The target is the chromophore lyase CpcT/CpeT (cpcT) from Paulinella chromatophora.

Target sequence: MSASLSQLVHQLSARFNNQQQAFDNPPLYAHIVVNCRPLVHLLPGSLLIEQSYAMDPLKPYRIRVLRAQTRDEKLIIFSYSLSDEQKYWGSVYEPERMLKIEEKDLQAIEGCNYIVRKKNSNFIGEVEPGCRCLVDRKGVTTYIVSKFELTNKGEMRTLDRGHNPVTHEQLWGSLGGVFEFNRTTDFSKEIPYDWIEEWKK

Starting antibody Fv, numbered sequentially along each chain: VH: QVQLVQSGSELKKPGASVKVSCKASGYTFTQYDMNWVRQAPGQGLEWMGWINPRTGDTTYAQGFTGRFVFSLDTSVSTAYLQISSLKAEDTAVYYCAHGFWGGYYEFDSWGQGTLVTVSS VL: DIQLTQSPSFLSASVGDRVTITCRASQGIDHYLAWYQQKPGKAPKLLIYHASHTQSGVPSRFSGSGSGTEFTLTISSLQPEDFATYYCQQYNNWPTFGGGTKVEIK

Predicted complex (target, then binder):
């Protein structure tokens, strides 16, 4: 289990880009950059994630802190919001700004953790069950269904959909709109050795 | 909307071969695994395996590692199941089913099924 | 392989009845369980995934529950169009299906 957790954090610690997909399929897929980078001063497994349009990389549409851990023999990615998100926009490009994020700035997002399975050297993740990851969009409350795959070849695929909490109808997100990312920058060398040693215990 | 349209029923003699097709539409063919499921007459559902349309990699369930071959033609978004050296026990309805990455997911869309009858 | 045992194999019920079908796994499968409805001569249709998540377009009378090794599909008020065979399927590992439960309406 500790080797799988280390591998998961290693494979998450990167910049991902769907440029090939966006180039080959205009206007069907926006050109997205995902940066996921170790927060080396926080608890083991902590990563800053910023998701942005490629043309506007310093204004992410989503910024979160993730924490990959083992709980009850499962791999879980805990999701946290930041108390003042806009203050930290673009920090993934500036390590000194990342160091200013503190544990007290993190707020757990109930029902939005990912349960991760390792299958054939790939990781597949899904939002935890219970339909509890709620988001309001355009005045309508939806629960999020979110899936990802992360391969040992540096590929990442993601699918996100919003559903009506009562009828379970899909209200947003496309049925076949899987985003396909490739690893473009490796941040895994920034993973503290102390984290790896802690996971071995 | 995901749609899987399979080729028509087949009547074959023992020892022959059959190739069932499954044409996909309504999604990007290379983004999802294609699964094959067998249902013998009056029996339940039996997963046969999957093929990854992006890489061509296949996984066959135990019992399907010999005479059963999955293949693709991505230019026409079509998956194929070929069964060689047909036996009477291969008489069944064969379904293709749409699944997500790595083959460890639910099947959210199914083809209509192809009946293959093997009799002398 | 993970074996799934459904019970009952067969039931007969009246329109309006509450129907409960169970699926037991031979080992823990967390929440990686789906339920399908199959009408005669038709392909299976996904009803429930992740043990309790209702698929879009499925009537609200269908619900799923359970985790680990014990799972339940419930039809709160049986309708004439619910005549079918119901299957559970696990996807914690290589997919396997339960043996099915045939529901007939009196």
């Amino acid at each position: 289990m500790s080797a799988s957790l280390s591998q998961l954090v290693h494979q998450l610690s990167a910049r991902f880009n769907n440029q090939q997909q966006a180039f080959d399929n205009p206007p069907l897929y926006a050109h997205i950059v995902v940066n996921c980078r170790p927060l080396v001063h926080l608890l083991p497994g902590s990563l800053l994630i910023e998701q942005s349009y490629a043309m506007d990389p310093l204004k992410p549409y989503r910024i979160r802190v993730l924490r990959a851990q083992t709980r009850d023999e499962k791999l879980i990615i805990f999701s946290y919001s930041l108390s003042d998100e806009q203050k930290y926009w673009g920090s993934v490009y500036e390590p000194e700004r990342m160091l200013k994020i503190e544990e007290k700035d993190l707020q757990a997002i109930e029902g939005c953790n990912y349960i991760v399975r390792k299958k054939n050297s790939n990781f597949i993740g899904e939002v935890e069950p219970g339909c509890r990851c709620l988001v309001d969009r355009k005045g309508v409350t939806t629960y999020i269904v979110s899936k990802f795959e992360l391969t040992n070849k540096g590929e990442m695929r993601t699918l996100d959909r919003g559903h009506n909490p009562v009828t379970h109808e899909q209200l947003w997100g496309s049925l076949g709109g899987v985003f396909e990312f490739n690893r473009t920058t490796d941040f895994s060398k920034e993973i503290p050795y102390d984290w790896i040693e802690e996971w071995k215990k | 909307q995901v749609q899987l349209v399979q080729s028509g029923s087949e009547l074959k003699k023992p020892g022959a071969s059959v190739k069932v097709s499954c044409k996909a539409s309504g999604y990007t063919f290379t983004q999802y695994d294609m699964n094959w499921v067998r249902q013998a007459p009056g029996q339940g559902l039996e997963w046969m395996g999957w093929i990854n349309p992006r890489t061509g990699d296949t996984t066959y369930a135990q019992g399907f590692t010999g005479r059963f071959v999955f293949s693709l033609d991505t230019s026409v978004s079509t998956a194929y199941l070929q069964i060689s050296s047909l036996k009477a026990e291969d008489t069944a309805v064969y379904y293709c089913a749409h699944g997500f990455w790595g083959g460890y997911y639910e099947f959210d869309s199914w083809g209509q099924g192809t009946l293959v009858t093997v009799s002398s | 392989d993970i074996q799934l045992t459904q019970s009952p194999s067969f039931l007969s019920a009246s329109v309006g009845d509450r129907v409960t079908i169970t699926c037991r796994a031979s080992q823990g499968i967390d929440h990686y369980l789906a339920w399908y409805q199959q009408k005669p001569g038709k392909a299976p249709k996904l009803l429930i995934y992740h043990a309790s998540h209702t698929q879009s377009g499925v009537p609200s009378r269908f619900s799923g529950s359970g985790s680990g090794t014990e799972f339940t599909l419930t039809i709160s008020s049986l309708q004439p169009e619910d005549f079918a065979t119901y299957y559970c399927q696990q996807y914690n590992n290589w997919p396997t299906f339960g043996g099915g439960t045939k529901v007939e309406i009196k």

All structures and binding changes described here are computational predictions, not laboratory measurements.

## Trial 1: Reversing a charge

Problem: What does heavy R54E do in CDR-H2?

Solution: Predicted affinity falls, and the starting design remains the current lead. Heavy Arg54 forms a salt bridge with target Glu155, despite sitting near target Arg157. Glutamate would turn that attraction into repulsion, a plausible cause, though the variant cannot be placed reliably on the target.

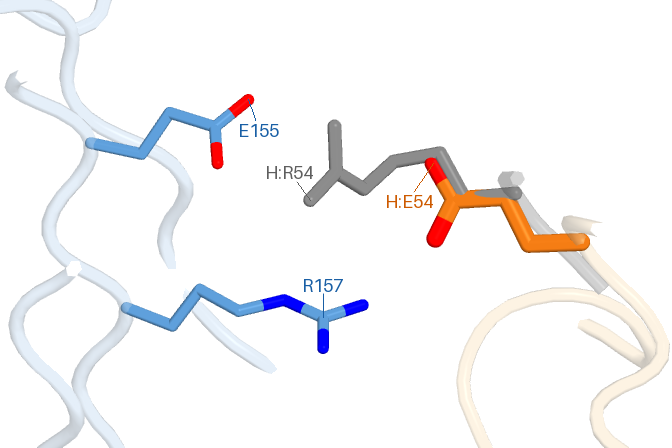
Heavy R54E with target Glu155 and Arg157, showing the old side chain in gray, the new one in orange and target residues in blue. The close-ups each come from a single predicted structure, whose polar contacts are dashed; the text counts only contacts that most of the models share.

## Trial 2: A smaller aromatic

Problem: How does heavy W101Y fare in CDR-H3?

Solution: The modelled interaction gets much stronger, making this the current lead. Heavy Trp101 lies against target Lys147, Phe148, Glu149, Arg157 and Val178, whereas tyrosine touches target Ile124 and Glu149. Neighbouring heavy Phe100 now reaches target Phe148 and Arg157, hydrogen-bonding to the latter through its own backbone. The smaller ring may let the loop settle better, outweighing the loss of heavy Arg54's salt bridge to target Glu155.

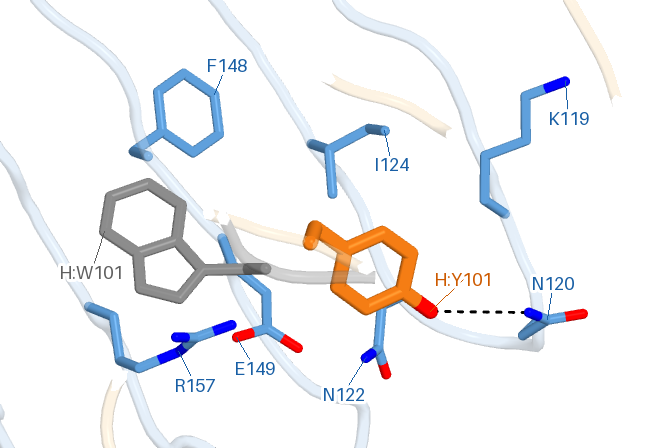
Heavy W101Y among target residues including Ile124, Phe148, Glu149 and Arg157.

## Trial 3: A hydroxyl in CDR-L3

Problem: Does removing a hydroxyl with light Y91F matter?

Solution: The change is predicted to impair binding severely and is dropped. Light Tyr91 hydrogen-bonds to target Arg117 through its own backbone, which phenylalanine also has. Yet the variant finds no dependable binding position, a result that this contact does not explain.

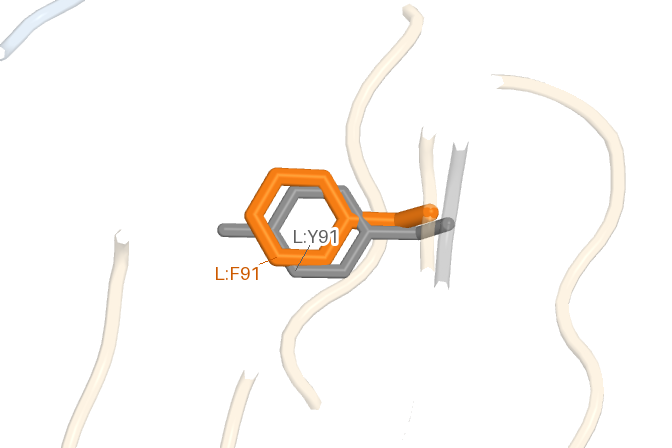
Light Y91F, with the old binder laid onto the new pose and no target residue close enough to draw.

## Trial 4: From ring to amine

Problem: What happens with heavy Y101K?

Solution: Predicted affinity falls sharply, so tyrosine stays. Its ring rests against target Ile124 and Glu149, while the lysine variant's placement is uncertain. Although lysine could in principle pair with the glutamate, a flat packing surface appears more useful here than a flexible, charged chain.

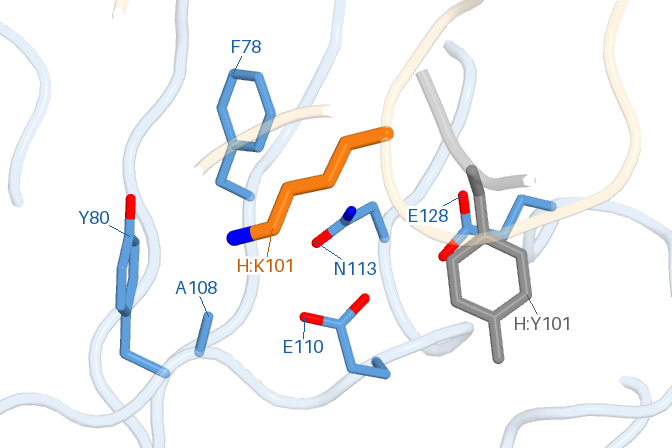
Heavy Y101K, with the old binder laid onto the new pose, near target residues including Phe78, Tyr80 and Glu110.

## Trial 5: A hydroxyl in CDR-H3

Problem: How does the interface respond to heavy Y105F?

Solution: The modelled interaction gets much weaker, and the current lead stands. Heavy Tyr105 contacts target Ile124, Glu126 and Lys147 and hydrogen-bonds to the backbone of target Gly125. Phenylalanine cannot make that bond, but without a trustworthy structure for the variant, the cause remains open.

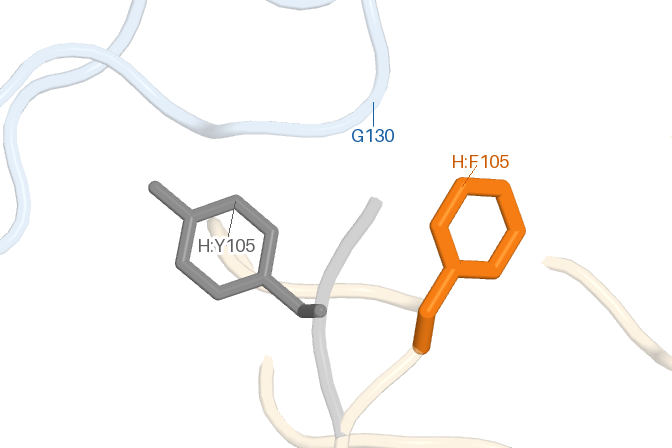
Heavy Y105F near target Gly130, with the old binder laid onto the new pose.

## Trial 6: A charge in CDR-H1

Problem: What follows from heavy Q31K?

Solution: This change is predicted to be strongly deleterious and is set aside. The amide of heavy Gln31 hydrogen-bonds to target Glu180 and the backbone of target Val178, while its own backbone bonds to target Arg157. No convincing arrangement emerges with lysine, which may be unable to replace the amide and may be repelled by that arginine.

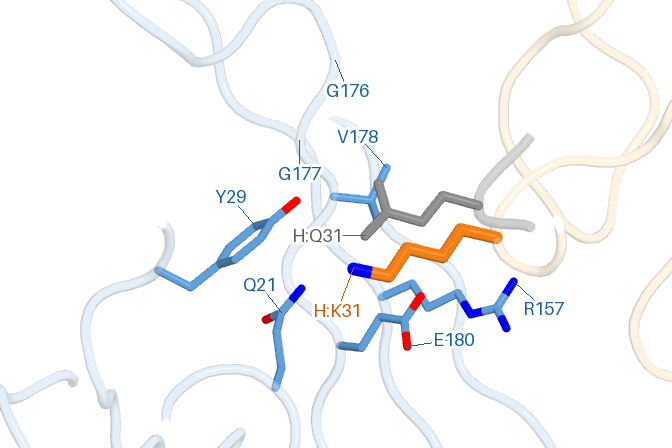
Heavy Q31K with target residues including Arg157, Val178 and Glu180.

## Trial 7: Two histidines to tyrosine

Problem: What is the effect of light H31Y + H50Y?

Solution: The pair is predicted to boost binding and joins the current lead. Light Tyr31 touches target Pro129, as histidine does. Light Tyr50 retains contact with target Glu126, Glu128 and Pro129 and adds a hydrogen bond to the backbone of target Val127. Tyrosine's longer reach could explain that bond, but neither change can be credited alone.

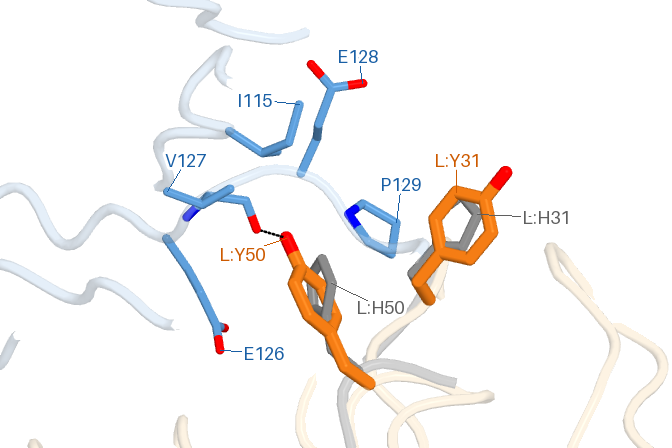
Light H31Y + H50Y with target Ile115 and Glu126 through Pro129.

## Trial 8: An amide and a leucine

Problem: Where does heavy H98Q + light D30L leave binding?

Solution: The combination is predicted to be neutral and is not kept. Neither histidine nor glutamine at heavy 98 holds a lasting target contact. At light 30, a salt bridge to target Lys74 gives way to packing against the same lysine. Hydrogen bonds come and go elsewhere, so gains and losses may cancel.

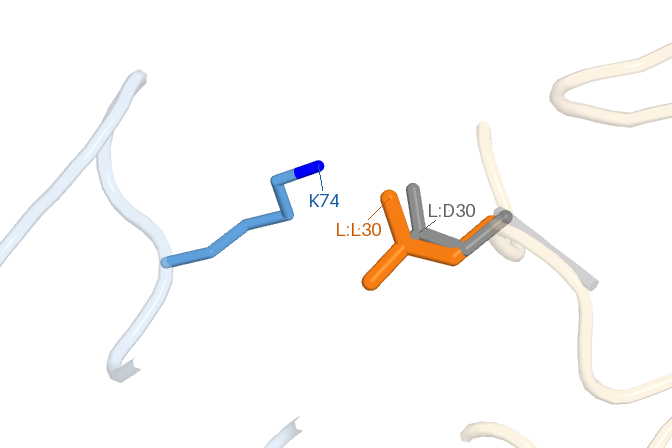
Light D30L beside target Lys74.

## Trial 9: A shorter amide

Problem: Does shortening the side chain with heavy Q31N make a difference?

Solution: Predicted affinity falls slightly, so glutamine remains. Asparagine preserves hydrogen bonds with target Tyr29, Arg157 and Val178 and adds one to the backbone of target Gly176, but loses the bond to target Glu180. Heavy Arg54 also loses its salt bridge, which in the current lead is with target Glu149. An amide seems to suit this site, with glutamine's length fitting a little better.

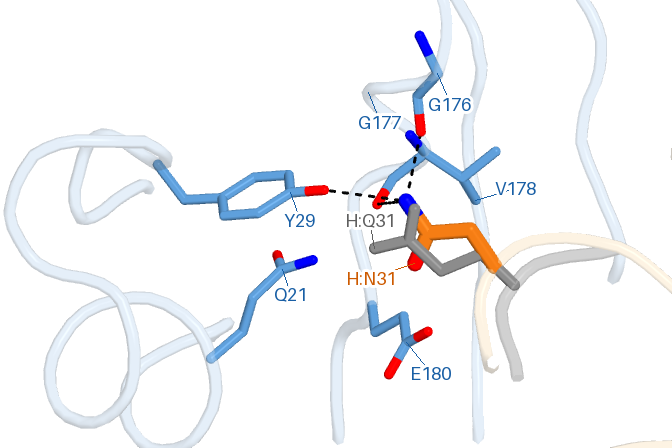
Heavy Q31N with target residues including Tyr29, Gly176, Val178 and Glu180.

## Trial 10: A lysine and a larger ring

Problem: How does heavy H98K + F100W compare?

Solution: Predicted affinity holds about level, and neither change is adopted. Heavy 98 still has no persistent target partner. Heavy Trp100 keeps phenylalanine's contacts with target Lys147, Phe148, Arg157, Leu159 and Val178 and adds Thr158. Losses nearby, including heavy Tyr105's bond to target Gly125, may offset the extra packing.

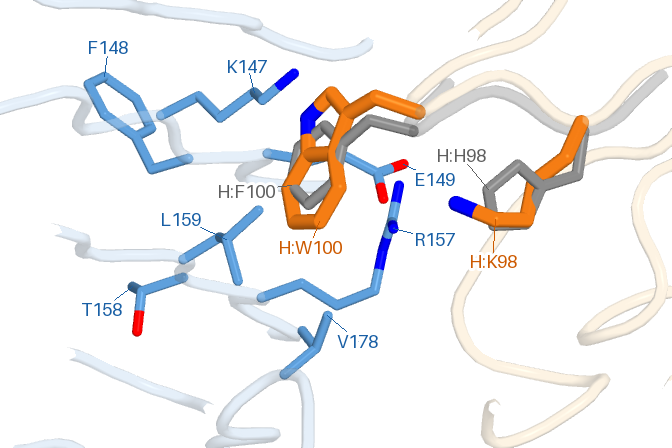
Heavy H98K + F100W with target residues including Phe148, Arg157, Thr158 and Leu159.

## Trial 11: An arginine and a threonine

Problem: What comes of heavy H98R + light H53T?

Solution: Predicted affinity rises, and both changes enter the current lead. Heavy Arg98 replaces an unengaged histidine and sits near the like charge of target Arg161. Light Thr53 keeps contact with target Cys131 but gives up target Pro129 and a hydrogen bond to Gly130's backbone. These direct contacts do not explain the gain. New packing elsewhere may contribute: heavy Tyr32 against target Gly176, and light Tyr50 against target Val127.

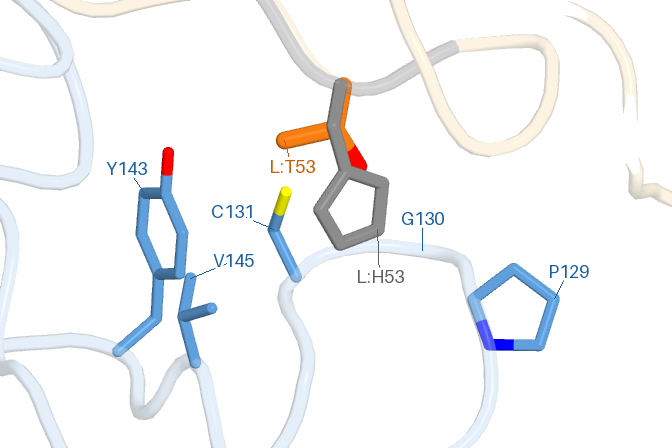
Light H53T with target residues including Pro129, Gly130 and Cys131.

## Trial 12: Removing a side chain

Problem: What does heavy Y105G do?

Solution: It is predicted to be roughly neutral, and tyrosine is retained. Glycine gives up the packing against target Ile124, Glu126 and Lys147, along with the hydrogen bond to target Gly125. Heavy Tyr101 now bonds to that same backbone, suggesting that a neighbour can compensate once the ring is gone.

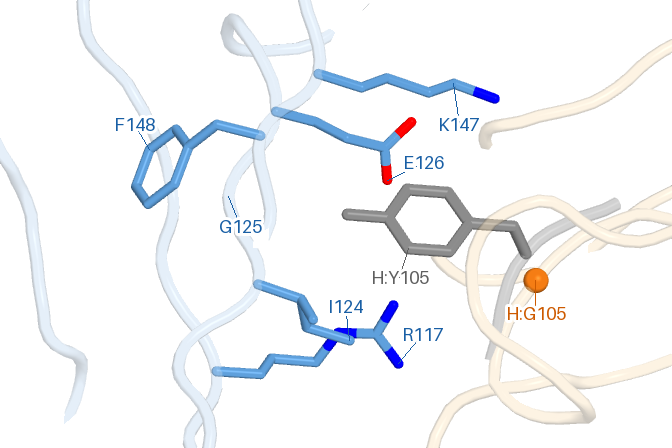
Heavy Y105G with target residues including Ile124, Gly125, Glu126 and Lys147.

## Trial 13: More bulk in CDR-L2

Problem: How does light T53Y affect the interaction?

Solution: It is predicted to diminish binding slightly, so threonine stays. Where threonine touches only target Cys131, tyrosine also reaches target Pro129 and Val145 and hydrogen-bonds to the backbones of Gly130 and Cys131. However, heavy Gln31 loses its bond to target Glu180, and heavy Tyr32 its bond to target Arg161. The local gains may come at the heavy chain's expense.

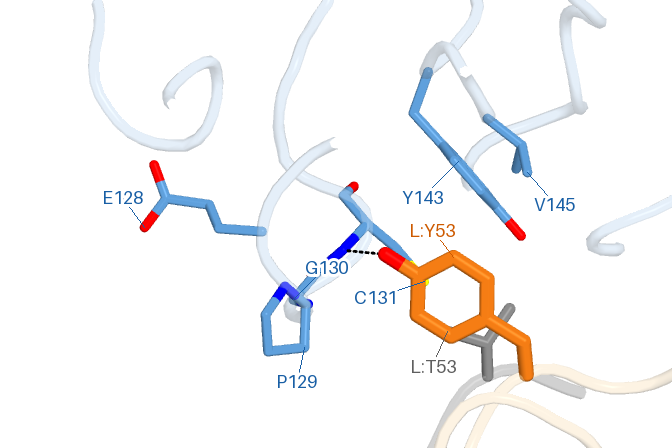
Light T53Y with target residues including Pro129, Gly130, Cys131 and Val145.

## Trial 14: Replacing two tyrosines

Problem: What happens with heavy Y105F + light Y50K?

Solution: The modelled interaction is about unchanged, and the pair is not carried forward. Heavy Phe105 keeps the ring's packing but loses the bond to target Gly125. Light Lys50 trades packing along target Val127 to Pro129 for a salt bridge with target Glu126, while still bonding to Val127's backbone. That bridge may compensate, but the current lead has also changed since trial 5, so lysine cannot be singled out as the reason phenylalanine is tolerated.

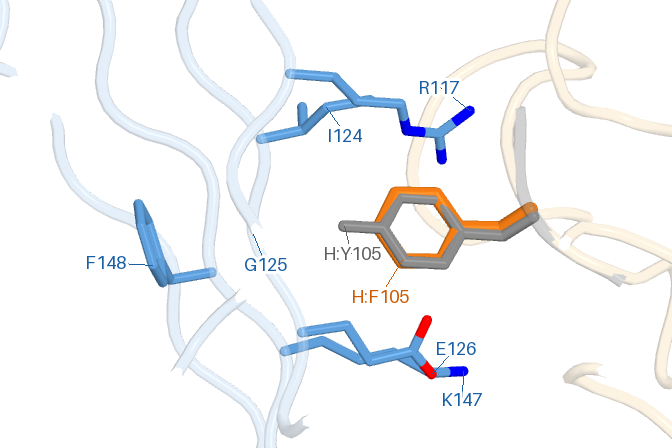
Heavy Y105F with target residues including Ile124, Gly125, Glu126 and Lys147.

## What this target wants

The best design comes from trial 11. It carries heavy H98R + W101Y and light H31Y + H50Y + H53T, and its predicted affinity is far above that of the start.

Final sequence: VH: QVQLVQSGSELKKPGASVKVSCKASGYTFTQYDMNWVRQAPGQGLEWMGWINPRTGDTTYAQGFTGRFVFSLDTSVSTAYLQISSLKAEDTAVYYCARGFYGGYYEFDSWGQGTLVTVSS VL: DIQLTQSPSFLSASVGDRVTITCRASQGIDYYLAWYQQKPGKAPKLLIYYASTTQSGVPSRFSGSGSGTEFTLTISSLQPEDFATYYCQQYNNWPTFGGGTKVEIK

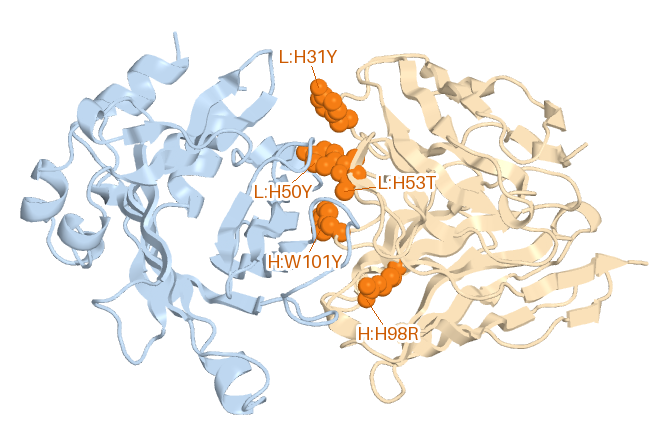
The whole final complex, with the target in pale blue, the binder in pale orange and side chains that differ from the start as orange spheres.

The predictions favor aromatic CDR-H3 residues against the target's strands: phenylalanine at heavy 100, beside target Phe148 and Leu159, and tyrosine at heavy 101, beside target Ile124 and Glu149. Heavy 31 does best with an amide long enough to reach target Glu180, and light 91 prefers tyrosine to phenylalanine. Around target Pro129, tyrosines at light 31 and 50 are favored together, as is a small threonine at light 53 combined with arginine at heavy 98.

They argue against tryptophan or lysine at heavy 101, lysine at heavy 31 and glutamate at heavy 54. Heavy 105 depends on context, with tyrosine the safest choice. Extra bulk also deserves caution, since added contacts at one position can coincide with losses elsewhere in the interface.